# Refining a nanobody against immunity protein 53

The target is immunity protein 53 of a polymorphic toxin system from Micromonosporaceae, possibly a single domain of it. Its binding site spans several strands and neighbouring loops, mixing hydrophobic, polar and charged residues.

Target sequence: MDQYEGRGWLDWWANSSTLLGSAEVTVVITASDTEWNAQAQLISEDDDERDGFAFLCDLDPVFTLRFEDGSTIPVMVHRDSDDLIKLTQRIGPTHRSIDHQIDL

Starting nanobody: EVQLVESGGGLVQPGGSLTLSCAASGFIFFLSSMAWYRQAPGKKRELVAGISNGRSTEYMDSVKGRFTISRDNAKNSVYLQMNSLRAEDTAVYYCARELLSEGDYEYTVDSWGQGTLVTVSS

This is the structural model for those sequences.
């Protein structure tokens, strides 16, 4: 069983060049051949930053999870009632839909 | 420092089989997307097969049904099982770590191995 506990960033990209939000998290990932399980907590206590993150999650829960070693994985963000964030791996084609691209 | 070391290349007859291995270090392997690429003389390097950290796989059309990519996270290794080899499979095969490109969520190669030569010849 593989495990990671450390820092990460949940990046929300509006298009190929525009990062609208980046939330620093602590993340715990456990993985085996058959299971992948990830939980995260926002590091920031700032209400505006937490509200911005919630807004982006509601708009499109697809984020890129980035690690200190440069690794990235596509995830779906699921917020739960106790501020614990569950992450699931995005399955299939990874293009963000046109409805969620913001032309700036 | 990311290191990717390929092995298992060699000379094989058409219809034969070969298993390539790639030993990885310097990054959190089980979180990474990995791929095999190949480059024949005079041609561009092309994706052969990819495997995500969640074990989702992709294959180029010409190798589907013949090649199988797999990973062993306990050994920090990725493999390419090549069956029913053909002369057109002759190439240098490269192990690669892939990262999501920003914004379009497509994988791009971050790191390459040194390559291992596969020659399919009678």
């Amino acid at each position: 069983m593989d495990q990671y506990e450390g820092r990460g960033w949940l990046d929300w990209w509006a298009n190929s060049s525009t990062l609208l939000g980046s939330a620093e998290v602590t993340v715990v990932i456990t993985a085996s051949d058959t299971e992948w399980n990830a939980q995260a907590q926002l590091i920031s206590e700032d209400d505006d930053e937490r509200d911005g993150f919630a807004f982006l999650c509601d708009l499109d829960p697809v984020f890129t999870l980035r690690f200190e070693d440069g690794s990235t994985i596509p995830v779906m963000v699921h917020r739960d009632s106790d501020d614990l964030i569950k992450l699931t791996q995005r399955i299939g084609p990874t293009h963000r839909s046109i409805d969620h691209q913001i032309d700036l | 420092e990311v290191q990717l070391v390929e092995s298992g290349g060699g000379l094989v007859q058409p219809g034969g089989s070969l298993t390539l291995s790639c030993a990885a270090s310097g990054f959190i392997f089980f979180l990474s997307s990995m791929a095999w690429y190949r480059q024949a003389p005079g041609k561009k390097r092309e994706l052969v097969a990819g495997i995500s950290n969640g074990r989702s796989t992709e294959y180029m059309d010409s190798v589907k049904g013949r090649f199988t990519i797999s990973r062993d996270n306990a050994k920090n290794s990725v493999y390419l099982q090549m069956n029913s080899l053909r002369a057109e499979d002759t190439a240098v095969y490269y192990c690669a770590r892939e990262l999501l490109s920003e914004g379009d969520y497509e994988y791009t190669v971050d790191s390459w191995g040194q390559g291992t030569l596969v020659t399919v010849s009678s």

Residues are numbered sequentially along each chain, not by an antibody scheme. All structures and binding effects here are computed, not measured. Each candidate modifies the working design, the best one so far.

## G54N

Problem: Is it true that G54N, in CDR2, would leave binding unaffected?

Solution: No, predicted binding rises. The starting nanobody cannot be placed reliably on the target, whereas Asn54 now rests against target Gln89 and hydrogen-bonds to it. An amide offers polar groups that glycine lacks, which may help settle the loop. This becomes the working design.

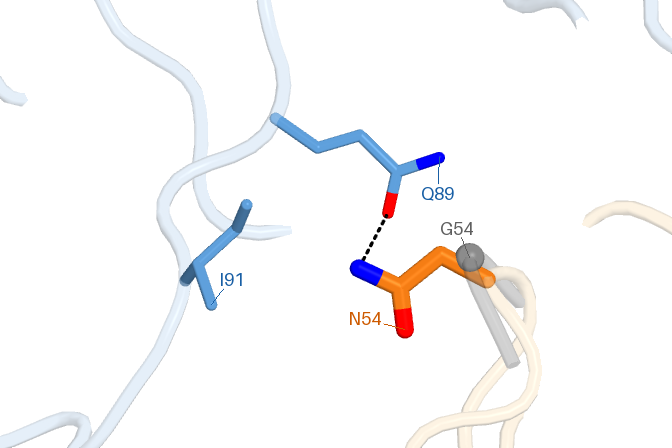
G54N beside target Gln89 and Ile91, with the old residue gray, the new orange and the target's blue. Only one of the repeated predictions is pictured each time, with dashes for its possible hydrogen bonds; some don't hold up in repeat predictions, and the text doesn't count them.

## N53T

Problem: Tighter or looser binding after N53T, also in CDR2?

Solution: Neither, really, in the prediction. Asn53 only grazes target Trp36, Ile73 and Gln89. Threonine leans on Ile73 and hydrogen-bonds to Gln89, but binder Asn54 loses its own bond there, suggesting an even trade. Asn53 stays.

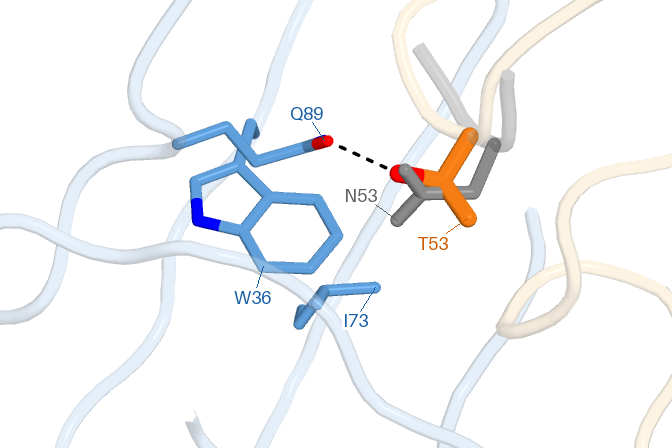
N53T with target Trp36, Ile73 and Gln89.

## R97E

Problem: If I introduce R97E in CDR3, does binding go down?

Solution: Yes, predicted binding drops sharply. Arg97 donates a hydrogen bond to the backbone of target Asp69; with glutamate, no reliable complex emerges. Glutamate cannot donate that bond, and the aspartate may repel it. Arg97 stays.

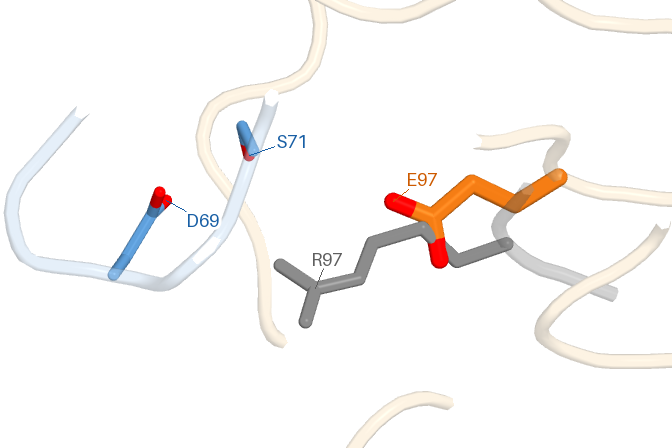
R97E with target Asp69 and Ser71.

## R97N

Problem: Is the R97N candidate a stronger binder than the working design, or a weaker one?

Solution: A far weaker one, as modelled, again without a dependable placement. Asparagine is neutral, so repulsion alone cannot explain both losses; it is probably too short to reach target Asp69. The replacement is discarded.

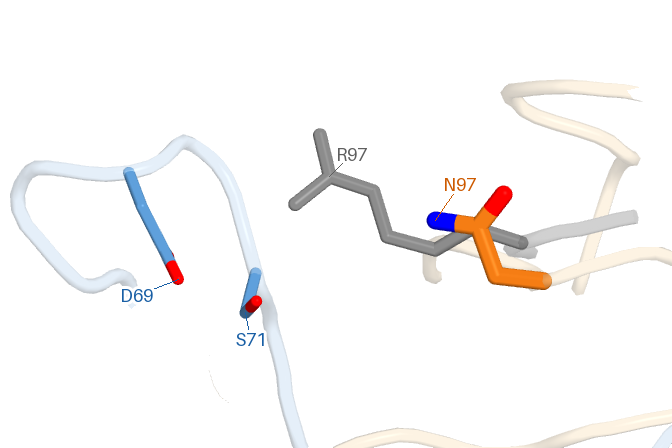
R97N with target Asp69 and Ser71.

## E102G, Y105D and Y107L

Problem: Would E102G, Y105D and Y107L, all in CDR3, leave binding unaffected?

Solution: No, computed binding rises. Both tyrosines only skim the target. In their place, Asp105 forms a salt bridge with target Arg90, and Leu107 lies against target Thr94 and His95. These gains plausibly outweigh reduced contact between position 102 and target Trp13, and the loss of binder Asn54's hydrogen bond. All three are kept, though none can be credited alone.

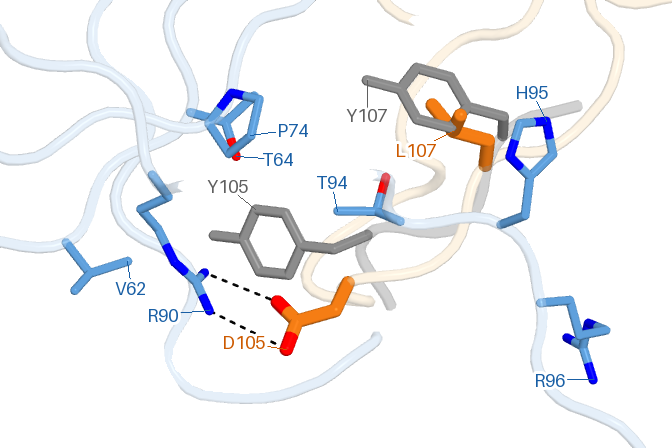
Y105D and Y107L with target residues including Pro74, Arg90, Thr94 and His95.

## R97F

Problem: Tighter or looser after R97F?

Solution: Much looser, by prediction. Arg97 now hydrogen-bonds to target Ser71 as well as the Asp69 backbone. Phenylalanine sits against Ser71 but makes neither bond, so bulk seems no substitute for a long hydrogen-bond donor. Arg97 remains.

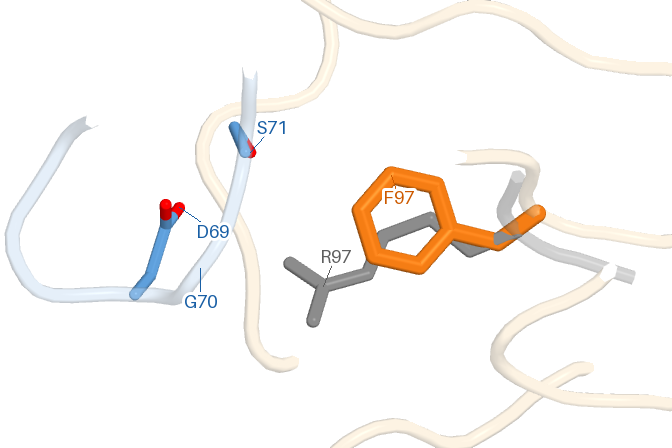
R97F with target Asp69, Gly70 and Ser71.

## I28K

Problem: If I introduce I28K in CDR1, does binding go down?

Solution: Yes, it is predicted to drop. Ile28 nestles against target Tyr4 and Asp69. Lysine keeps the Tyr4 contact and a backbone hydrogen bond to Asp69, but loses the packing against that aspartate and forms no salt bridge. Shape may matter more than complementary charge here. Ile28 stays.

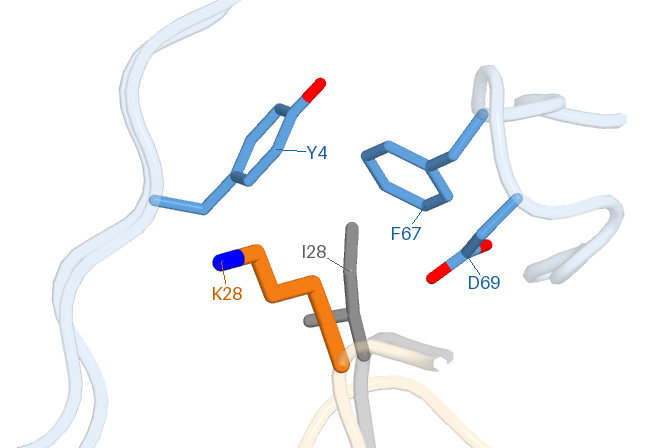
I28K with target Tyr4, Phe67 and Asp69.

## I28R, S56F and D105S

Problem: Do I28R, S56F and D105S, one in each CDR, make a stronger binder or a weaker one?

Solution: A weaker one, as computed. Arg28, like lysine, loses packing against target Asp69. Ser105 trades the salt bridge with target Arg90 for hydrogen bonds to Arg90 and the His95 backbone. Phe56 gains contact with target Gly92 and Pro93, and binder Glu58 pairs with target Arg96, apparently without compensating. The blame cannot be apportioned, and all three are dropped.

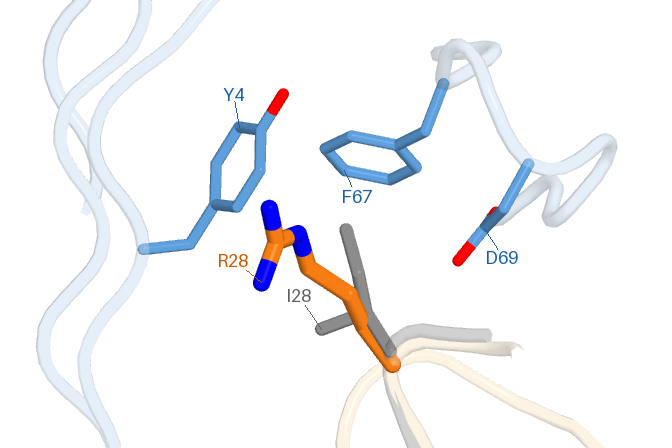
I28R with target Tyr4, Phe67 and Asp69.

## L99V

Problem: Is it true that L99V, in CDR3, would leave binding unaffected?

Solution: No, modelled binding rises. Leucine presses on target Gly70 and Ser71, while valine merely brushes Gly70 and Thr72. The gains lie elsewhere: binder Glu58 and Glu98 engage target Arg96, through a salt bridge and packing respectively, and binder Leu107 bonds backbone to backbone with target His95. The smaller side chain may let the loop seat better. Val99 is kept.

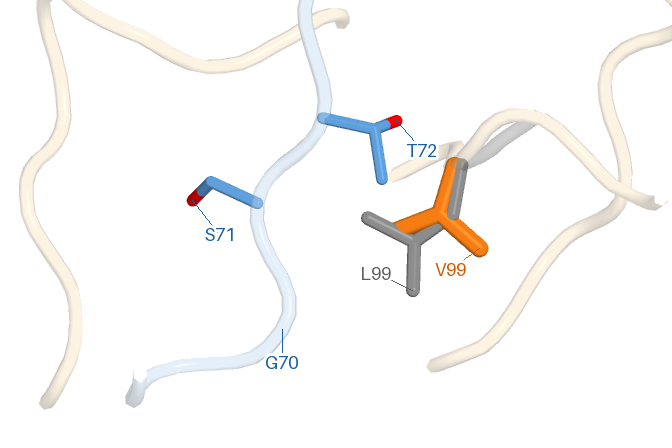
L99V with target Gly70, Ser71 and Thr72.

## N54H

Problem: Tighter or looser binding after N54H in CDR2?

Solution: Neither, really, as predicted. Asn54 by now only grazes target Gln89 and Ile91. Histidine hydrogen-bonds to the first and rests on the second, and further contacts appear elsewhere. Why these bring no benefit is unclear. Asn54 stays.

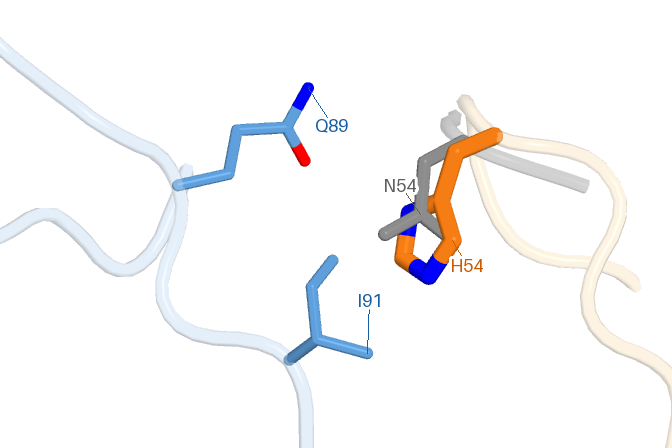
N54H with target Gln89 and Ile91.

## T108S

Problem: If I introduce T108S in CDR3, does binding go down?

Solution: No, predicted binding holds steady. Neither residue has lasting contact with the target, so threonine's methyl group seems dispensable. Binder Leu31 gains contact with target Trp36, to no evident effect. Thr108 stays.

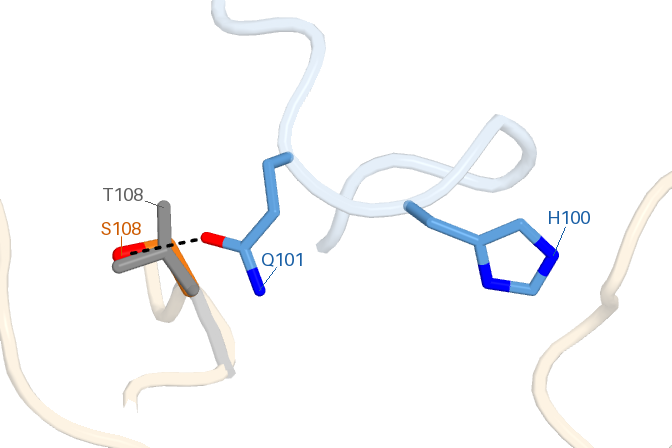
T108S with target His100 and Gln101.

## L31I, S52D and D104S

Problem: Which better describes the candidate with L31I, S52D and D104S, one per CDR: stronger or weaker?

Solution: Neither; it is expected to bind equivalently. Ile31 keeps target Phe67 but exchanges Tyr4 and Ile73 for Ser71. Asp52 just reaches target Thr94, and Ser104 eases away from target Ser16. With contacts also gained and lost elsewhere, the effects may cancel. None is kept.

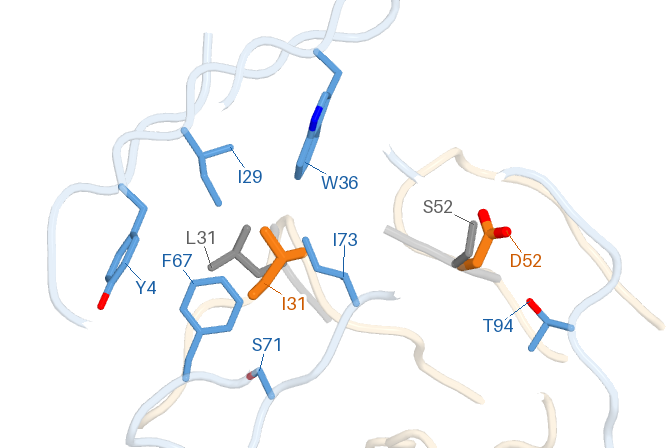
L31I and S52D with target residues including Tyr4, Phe67, Ser71, Ile73 and Thr94.

## S32N, S56I and L100F

Problem: Would S32N, S56I and L100F, again spanning the CDRs, leave binding unaffected?

Solution: No, computed binding rises. Ser32 has no lasting contact, whereas the longer Asn32 touches target Ser71 and hydrogen-bonds to it, as binder Arg97 gives up its bond there. Ile56 skims target Ile91. Phe100 preserves the backbone bond to target Thr72 and packing against Thr72 and Pro74, but leaves Ile73. Asparagine's reach may help, though its effect is not isolated. All three are kept.

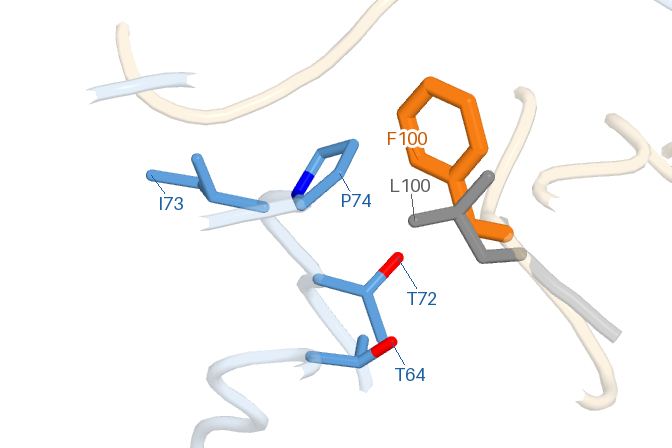
L100F with target Thr64, Thr72, Ile73 and Pro74.

## G102L

Problem: Tighter or looser after G102L in CDR3?

Solution: Looser, by prediction. Like glycine, leucine only brushes target Trp13 and Ser16. Meanwhile, binder Gly103 loses its backbone bond with Ser16, and binder Asn32 and Phe100 lose some packing, despite gains elsewhere. Glycine's flexibility may permit a loop shape that leucine resists. Gly102 stays.

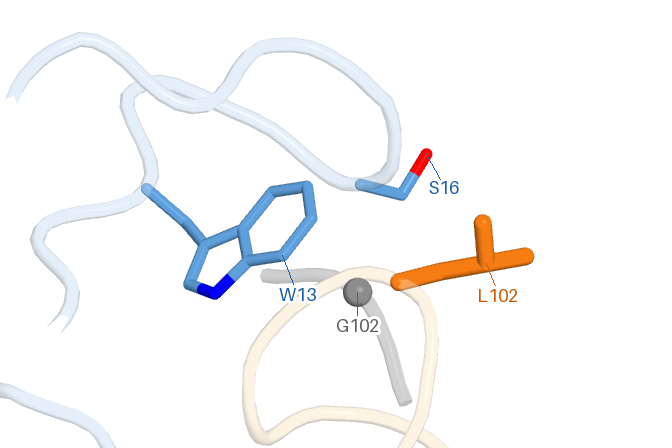
G102L with target Trp13 and Ser16.

## V109K

Problem: If I introduce V109K in CDR3, does binding go down?

Solution: Yes, modelled binding drops. Neither residue consistently touches the target, yet the nanobody shifts. Binder Leu47 and Glu58 lose their hold on target Arg96, and binder Ile28 its packing against target Asp69, while other contacts form. Valine may support the loop indirectly, and it stays.

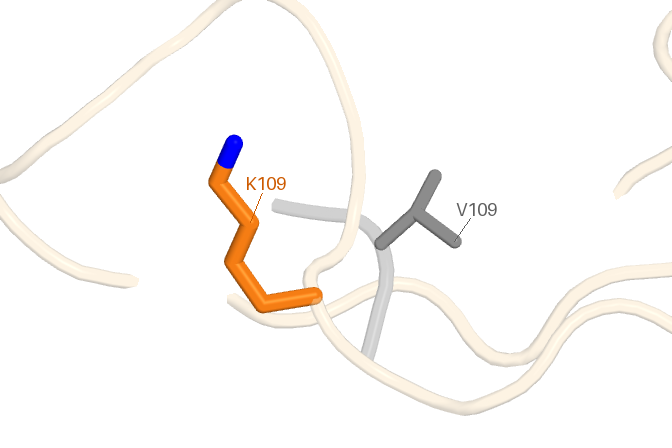
V109K, with the old binder laid onto the new pose and no target residue near enough to draw.

## N54S

Problem: Is the N54S candidate stronger than the working design, or weaker?

Solution: Neither; predicted binding is equivalent. Serine turns a glancing contact with target Gln89 into a hydrogen bond. As with histidine, that bond seems to add little to an established interface. Asn54 stays.

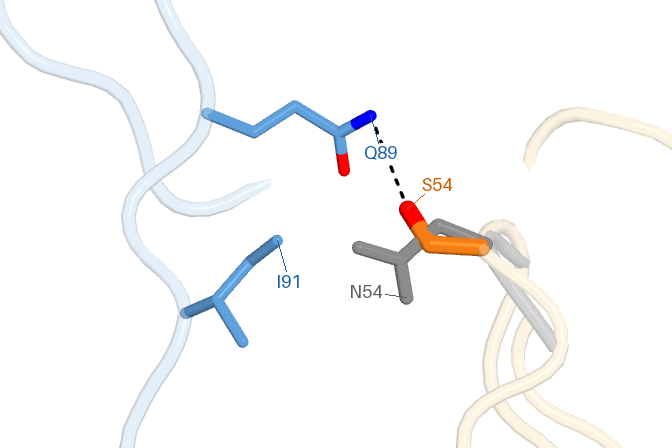
N54S with target Gln89 and Ile91.

## What this target wants

The best design carries G54N, E102G, Y105D, Y107L, L99V, S32N, S56I and L100F, and is predicted to bind far better than the start, with a confidently modelled interface.

Final sequence: EVQLVESGGGLVQPGGSLTLSCAASGFIFFLNSMAWYRQAPGKKRELVAGISNNRITEYMDSVKGRFTISRDNAKNSVYLQMNSLRAEDTAVYYCAREVFSGGDDELTVDSWGQGTLVTVSS

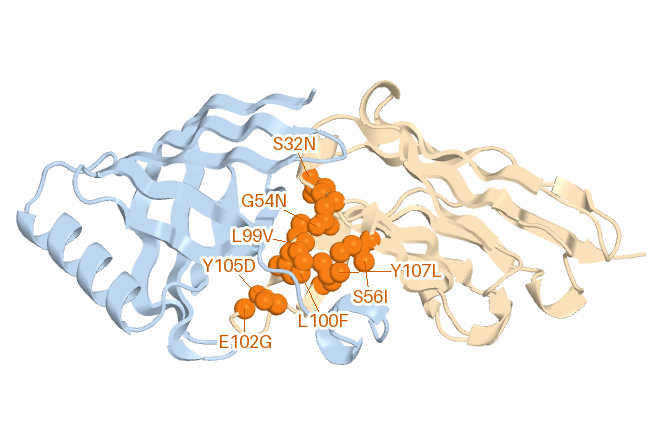
The final complex, with the target pale blue, the binder pale orange and side chains that differ from the start as orange spheres.

The predictions favor, most clearly, arginine at binder position 97, reaching the backbone of target Asp69. In CDR1 they favor hydrophobic Ile28, Phe30 and Leu31 over a target patch including Tyr4, Trp36, Phe67 and Ile73, with polar Asn32 at target Ser71. Acidic residues meet the target's arginines: Asp105 at Arg90, and Glu58 and Glu98 at Arg96. Binder Arg55 supplies the reverse pairing with target Asp33.

In CDR3, the favored design combines compact Val99 and flexible Gly102 with backbone hydrogen bonds from Phe100, Gly103 and Leu107. Binder position 54 accepts asparagine, histidine or serine. The predictions argue against replacing Arg97, placing long cationic side chains at 28 or 109, or adding bulk at 102.